Biochemist: The target is antibiotic biosynthesis monooxygenase from Devosia sp.

Target sequence: MRFINIWFKCRPGEAEQLLAIFRPMLPWIRARDGVLYFEPSLRDAEPDTVLVSECFASDAAHAAMWATPEFRRVGDALDRLVISRRVDVHHADTVLTDMRGDDPPDAGTGRLPPQTPADPP

Starting nanobody: QVQLVESGGGLVQPGGSLRLSCVASGFTVSAYSINWFRQAPGKEREFVAGVGSYEGTLYYADSVKGRFTVSRDDAKNTVYLQMNSLKPEDTGVYYCKRYDPVRLEELWGQGTQVTVSS

Predicted complex (target, then binder):
Amino acid sequence: MRFINIWFKCRPGEAEQLLAIFRPMLPWIRARDGVLYFEPSLRDAEPDTVLVSECFASDAAHAAMWATPEFRRVGDALDRLVISRRVDVHHADTVLTDMRGDDPPDAGTGRLPPQTPADPP
Amino acid sequence: QVQLVESGGGLVQPGGSLRLSCVASGFTVSAYSINWFRQAPGKEREFVAGVGSYEGTLYYADSVKGRFTVSRDDAKNTVYLQMNSLKPEDTGVYYCKRYDPVRLEELWGQGTQVTVSS
Repeated sequence: MRFINIWFKCRPGEAEQLLAIFRPMLPWIRARDGVLYFEPSLRDAEPDTVLVSECFASDAAHAAMWATPEFRRVGDALDRLVISRRVDVHHADTVLTDMRGDDPPDAGTGRLPPQTPADPP
Repeated sequence: QVQLVESGGGLVQPGGSLRLSCVASGFTVSAYSINWFRQAPGKEREFVAGVGSYEGTLYYADSVKGRFTVSRDDAKNTVYLQMNSLKPEDTGVYYCKRYDPVRLEELWGQGTQVTVSS
């Protein structure tokens, strides 16, 4: 799995324009094969910075999204607003997900609450 | 080695014209978005004009529309910025930039100085 954190710095007052480039595209982005999540956000302490957290099943899935005209157009629009960026790339074999609270029980089998707090295997 | 080299800056009077060149080496310029930025002393870098990575869509900042023209010559692997009707506020260092979205890498040129003074 390929995990990417990108911090996009823009000019004062332009962070919402940068988010607006992503927002209408998010359903299309998240539907691409091998996109596990794609999450743009504002940073409270750095109001001119947009963080995009991305996860792809593979390096090939990441490259395949960038080969599309749709996502190339997104990238071209972003590049006009971005004055600097920081990129952290991580690779991992697995993801551990802890789901509690509102998850419905499976049909025919109930999920028991944990007896002690612990990370799931 | 990949690089961008800007040229064509200089001293010009208000109302004059300059043509900047951004020559790319080690990669095909049409495969990337290539954008011109400028930086005046004491100010942040700002977008000026650019050419997109696909059909070569042209983009302009509002402050330069109608005065500046960006173009790309694929045979020369070069992006140009034609600057007409220059104003003192156009003074600054002009940079061209490429972003590689697959490698997640920015490439900047060293810049060329443009000075507009009476």

Structural biologist: All structures and binding changes here are computed predictions, not measurements.

Biochemist: Numbering each chain sequentially, the binder's CDR3 residue P101 rests against the target's helical W66. Does P101N improve the predicted fit?

Structural biologist: No, predicted binding is about unchanged, and the starting design remains the running best. The variant has no reliable pose, so I cannot say what the asparagine touches.

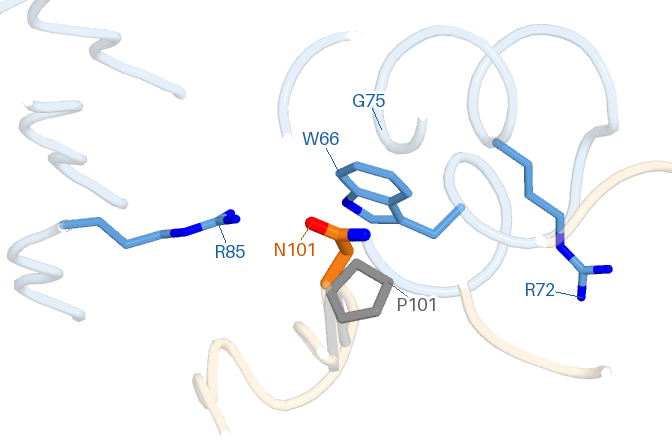
P101N near target W66, R72, G75 and R85, with the old side chain gray, the new one orange and target residues blue. Each close-up shows one of several predicted models, with close polar atoms joined by dashes; the text goes by what most predictions agree on, which may be fewer bonds.

Biochemist: In CDR3, Y99 lies against target R85, P101 against W66, and L104 against the strand residues I4 and V87. Characterise the predicted outcome of Y99M+P101V+L104D.

Structural biologist: Impaired binding, with an uncertain pose. Putting aspartate against a hydrophobic patch is plausibly costly, but any of the three substitutions could be responsible.

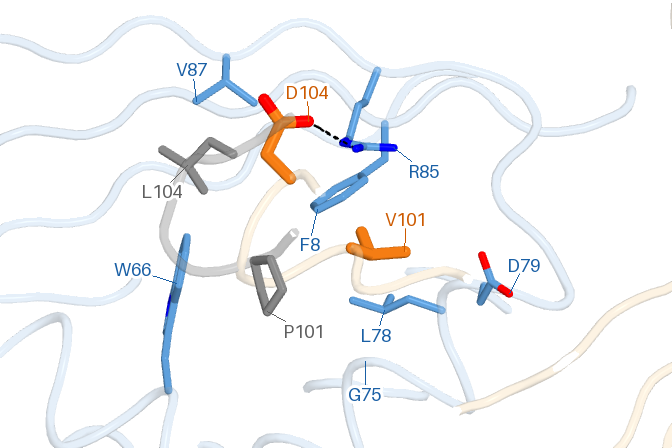
L104D and P101V with target F8, W66, G75, L78, D79, R85 and V87.

Biochemist: CDR3's V102 only grazes target R2, H62, A63 and W66. Claim: V102E is a better predicted binder than the running best. Agree or disagree?

Structural biologist: Disagree; it's about equal. The glutamate finds no lasting partner, and the binder's framework E46 stops packing against target R11. Perhaps the charge can stay in solvent at little cost.

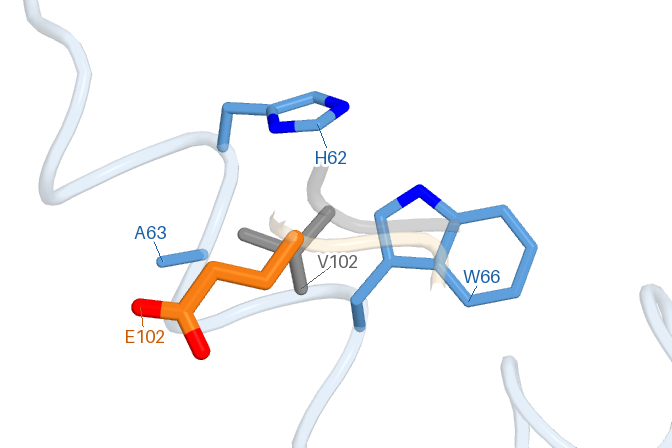
V102E with target H62, A63 and W66.

Biochemist: Y99R replaces the binder's tyrosine lying against target R85. Where is it predicted to land relative to the running best?

Structural biologist: Below it. The binding mode is unresolved, but another positive charge beside R85 could be repulsive, especially with the binder's K97 already close by.

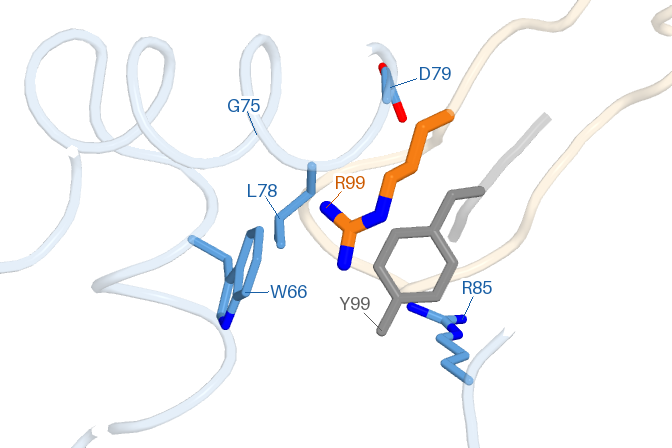
Y99R with target W66, G75, L78, D79 and R85.

Biochemist: In CDR2, Y54 contacts target P69. True or false: Y54T changes predicted binding very little.

Structural biologist: True. Threonine still reaches P69, which suggests that this contact does not need an aromatic ring.

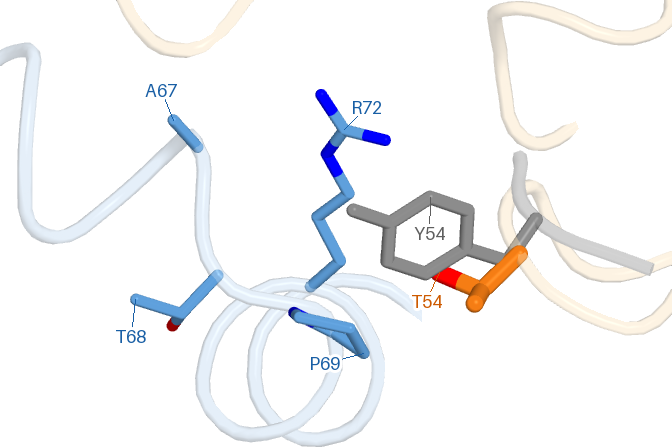
Y54T with target A67, T68, P69 and R72.

Biochemist: Back to the binder's V102 and its light contact around target A63 and W66. Does V102A improve the predicted fit?

Structural biologist: No, predicted binding worsens, and the pose is uncertain. Since glutamate is tolerated, side-chain size may matter more here than hydrophobicity, though the contacts do not establish that.

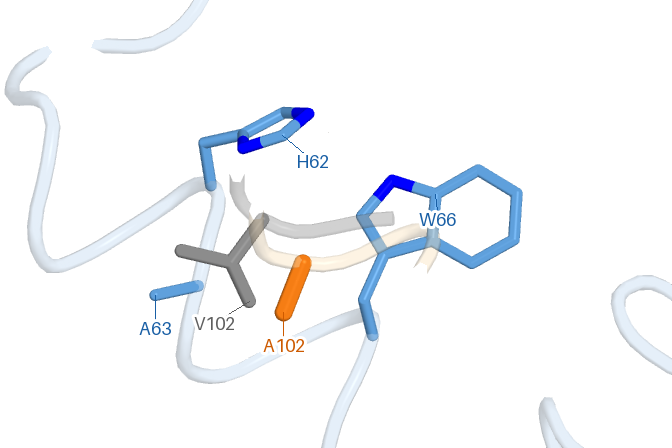
V102A with target H62, A63 and W66.

Biochemist: Y59, in CDR2, leans on the target's helical R80. Characterise the predicted outcome of Y59F.

Structural biologist: Greatly improved binding, so this becomes the running best. Phenylalanine keeps the R80 contact and also meets D76. Removing the hydroxyl may let the ring settle against the helix without having to strip water from a polar group.

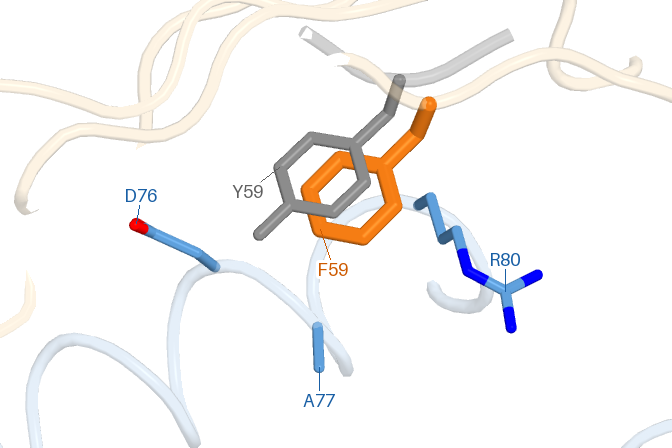
Y59F with target D76, A77 and R80.

Biochemist: With F59 in place, the binder's P101 still sits against target W66. Claim: P101N now gives a better predicted binder than the running best. Agree or disagree?

Structural biologist: Disagree; it is predicted to bind worse. Asparagine keeps the W66 contact, but target D79 loses its hydrogen bond with binder N35 and its salt bridge with binder K97. Replacing the rigid proline may shift the loop. The same substitution was neutral earlier, so its cost seems to depend on the surrounding design.

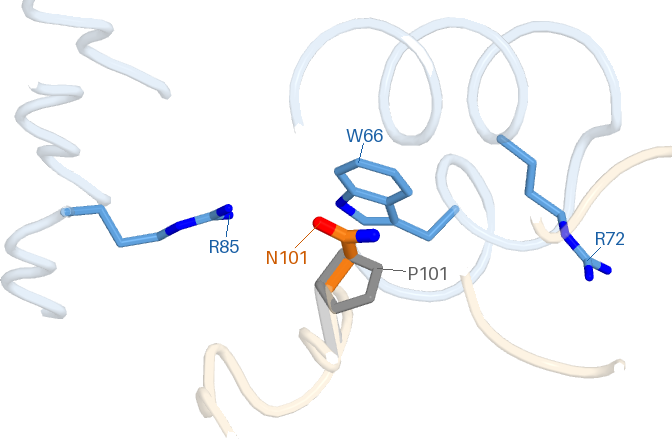
P101N with target W66, R72 and R85.

Biochemist: CDR2's G52 just brushes the target's helical D76. Where does G52L land in the predictions?

Structural biologist: Far below the running best, with no dependable pose. There is probably too little room for leucine where this loop approaches the helix.

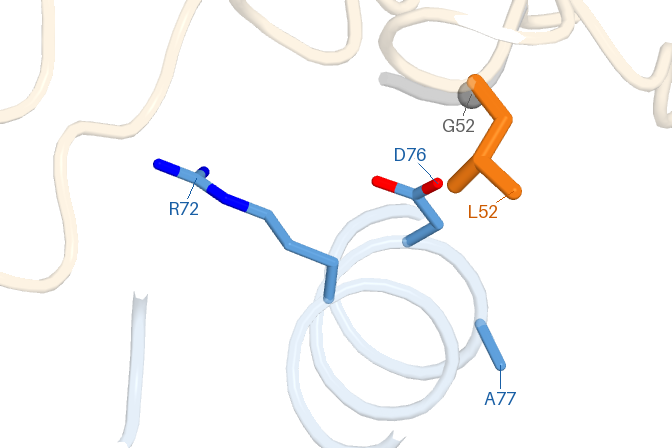
G52L laid onto the earlier design's pose, with target R72, D76 and A77.

Biochemist: In the running best, V102 is seated against target A63 and W66. True or false: V102L changes predicted binding very little.

Structural biologist: True. Leucine touches the same residues, so the extra carbon apparently adds nothing useful. We keep valine.

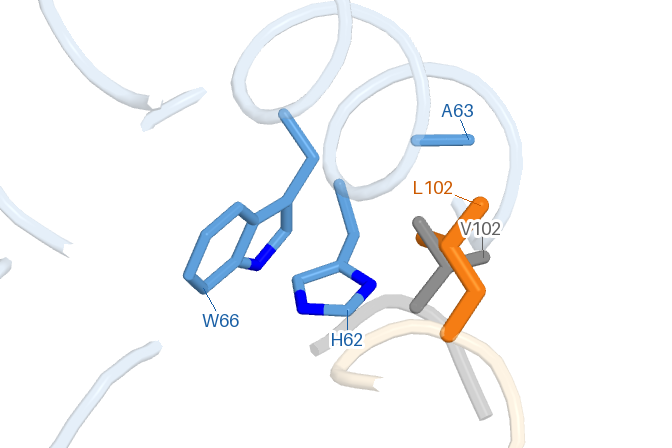
V102L with target H62, A63 and W66.

Biochemist: CDR3's K97 forms a salt bridge with target D79 and hydrogen bonds to the backbone of D79 and V82, though it lies near the positive R85. Y99 contacts R85, and L104 covers I4 and V87. Does K97Y+Y99R+L104F improve the predicted fit?

Structural biologist: No, predicted binding worsens. Y97 makes no stable contact. R99 takes over the salt bridge to D79 but presses against the like-charged R85. F104 touches H62, V87 and V89 and leaves I4, while binder Y54 loses its contact with R73 and its backbone hydrogen bond to D76. Losing the lysine's polar network may hurt, but this variant cannot separate the causes.

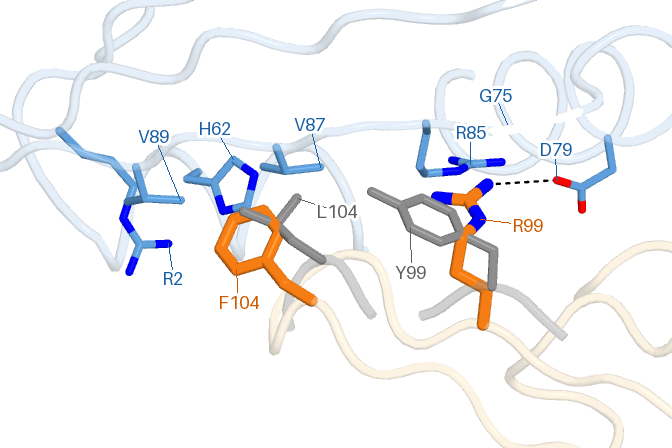
L104F and Y99R with target R2, H62, G75, D79, R85, V87 and V89.

Biochemist: L104G alone changes the binder's leucine over target I4 and V87. Characterise the predicted outcome.

Structural biologist: Severely impaired binding. Glycine has no persistent contact, and binder V102 also comes away from W66. The leucine probably both buries hydrophobic strand surface and holds this part of CDR3 in place.

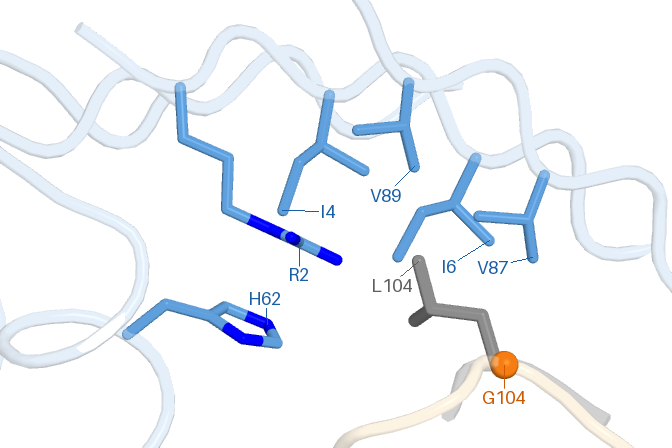
L104G with target R2, I4, I6, H62, V87 and V89.

Biochemist: The binder's G52 skims target D76, P101 contacts W66, and E106 in CDR3 packs against R85 and forms a salt bridge with it. Claim: G52S+P101H+E106D is a better predicted binder than the running best. Agree or disagree?

Structural biologist: Agree, it is predicted to bind better, and all three substitutions carry forward. S52 still only skims D76, H101 keeps W66, and D106 retains its R85 contacts despite lying near the negative D79. Binder Y99 gains contact with W66, while N35 loses its hydrogen bond to D79 and Y54 leaves P69 and R73. Histidine's ring may suit the tryptophan, but these mixed changes do not clearly explain the gain, and no single substitution can take the credit.

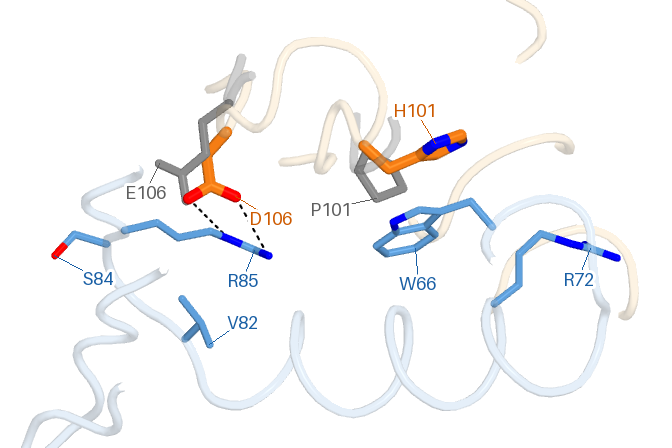
E106D and P101H with target W66, R72, V82, S84 and R85.

Biochemist: The binder's Y99 now touches both W66 and R85 on the target. Where does Y99G land in the predictions?

Structural biologist: Above the running best, which it replaces. Glycine itself hardly touches D79 and R85, but other binder residues gain. S33 hydrogen bonds to D79, K97 packs against D79 and is no longer close to R85, and H101 hydrogen bonds to the backbone of G75. Removing the ring probably lets them settle against the helix, room that arginine or methionine would not have offered.

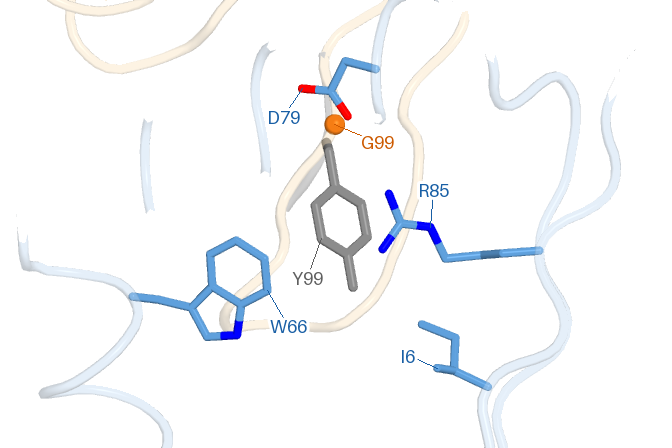
Y99G with target I6, W66, D79 and R85.

Biochemist: The binder's S52 is in glancing contact with target D76. True or false: S52R changes predicted binding very little.

Structural biologist: False; predicted binding deteriorates sharply, and no pose is trustworthy. Arginine might seem a natural partner for D76, but leucine fares badly here too, which points to a size limit. The target's nearby R72 and R73 could also repel it.

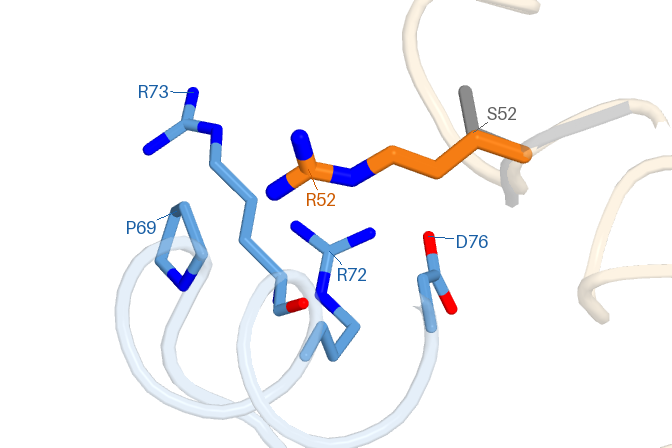
S52R laid onto the earlier design's pose, with target P69, R72, R73 and D76.

Biochemist: In CDR1, S33 sits against target D76 and hydrogen bonds to D79. Does S33I improve the predicted fit?

Structural biologist: No, predicted binding is much worse, and the binder cannot be placed with confidence. Isoleucine lacks the hydroxyl for that hydrogen bond and would probably crowd the two aspartates with nonpolar bulk.

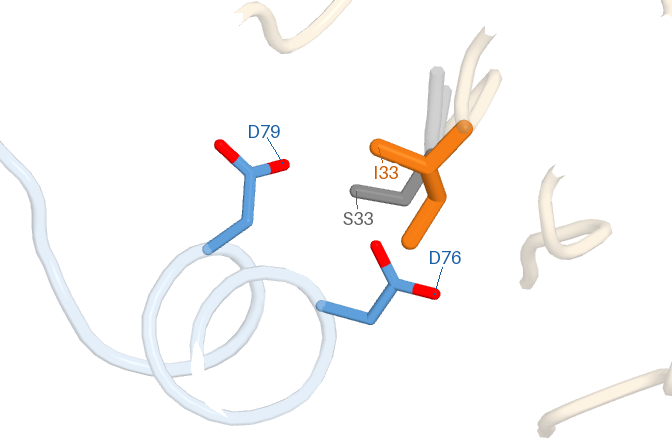
S33I with target D76 and D79.

Biochemist: The binder's Y54 now lies against the target's helical R72. Characterise the predicted outcome of Y54F.

Structural biologist: Essentially unchanged binding, so tyrosine stays. Phenylalanine makes the same R72 contact, suggesting that the hydroxyl matters little here, unlike at position 59.

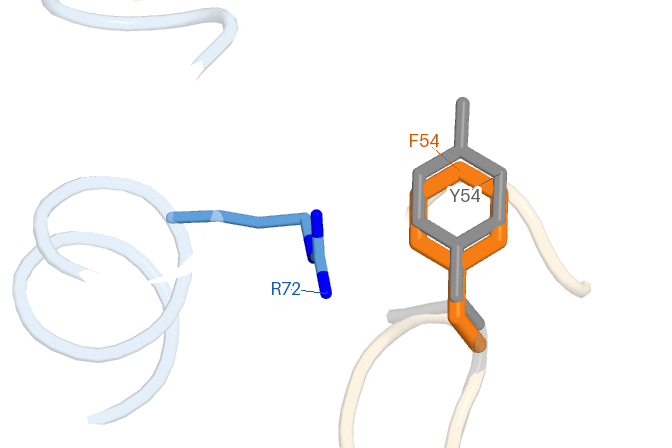
Y54F with target R72.

Biochemist: Which design is best overall?

Structural biologist: The one carrying G52S+Y59F+Y99G+P101H+E106D. It is predicted to bind far better than the starting nanobody, and its modelled interface is confident.

Final sequence: QVQLVESGGGLVQPGGSLRLSCVASGFTVSAYSINWFRQAPGKEREFVAGVSSYEGTLFYADSVKGRFTVSRDDAKNTVYLQMNSLKPEDTGVYYCKRGDHVRLEDLWGQGTQVTVSS

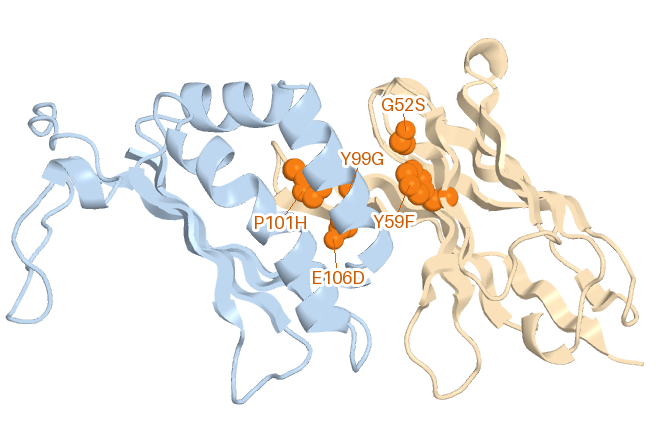
The whole final complex, with the target pale blue, the binder pale orange and side chains that differ from the start as orange spheres.

Biochemist: What does this target want from a binder?

Structural biologist: Along the helix bearing target D76, D79 and R80, the predictions favor a close, uncluttered fit. That means a small hydrogen-bond donor at binder position 33, glycine or serine at 52, and phenylalanine at 59 against R80. Binder S53 hydrogen bonds to D76, and K97 to the backbone of D79 and V82.

In CDR3, they favor leucine at 104 over target I4, H62 and V87, and something at least as large as valine at 102 beside W66. Glycine at 99 appears to make room for H101, which packs against W66, G75, L78 and D79 and hydrogen bonds to D79, R85 and the G75 backbone. That pairing matters to the advice, because glycine is only assessed with the histidine present.

Acidic binder residues meet the target's positive charges: D106 with R85, E55 with R73, E44 with K9 and E46 with R11. Framework F37 and W108 cover I83, and F37 and F47 meet R80. These are modelled contacts whose individual worth is untested. Position 54 looks more forgiving, accepting threonine or phenylalanine in the designs where they appear.

The predictions argue against bulky residues at 52, isoleucine at 33, arginine at 99 beside R85, and stripping back the side chains at 102 or 104.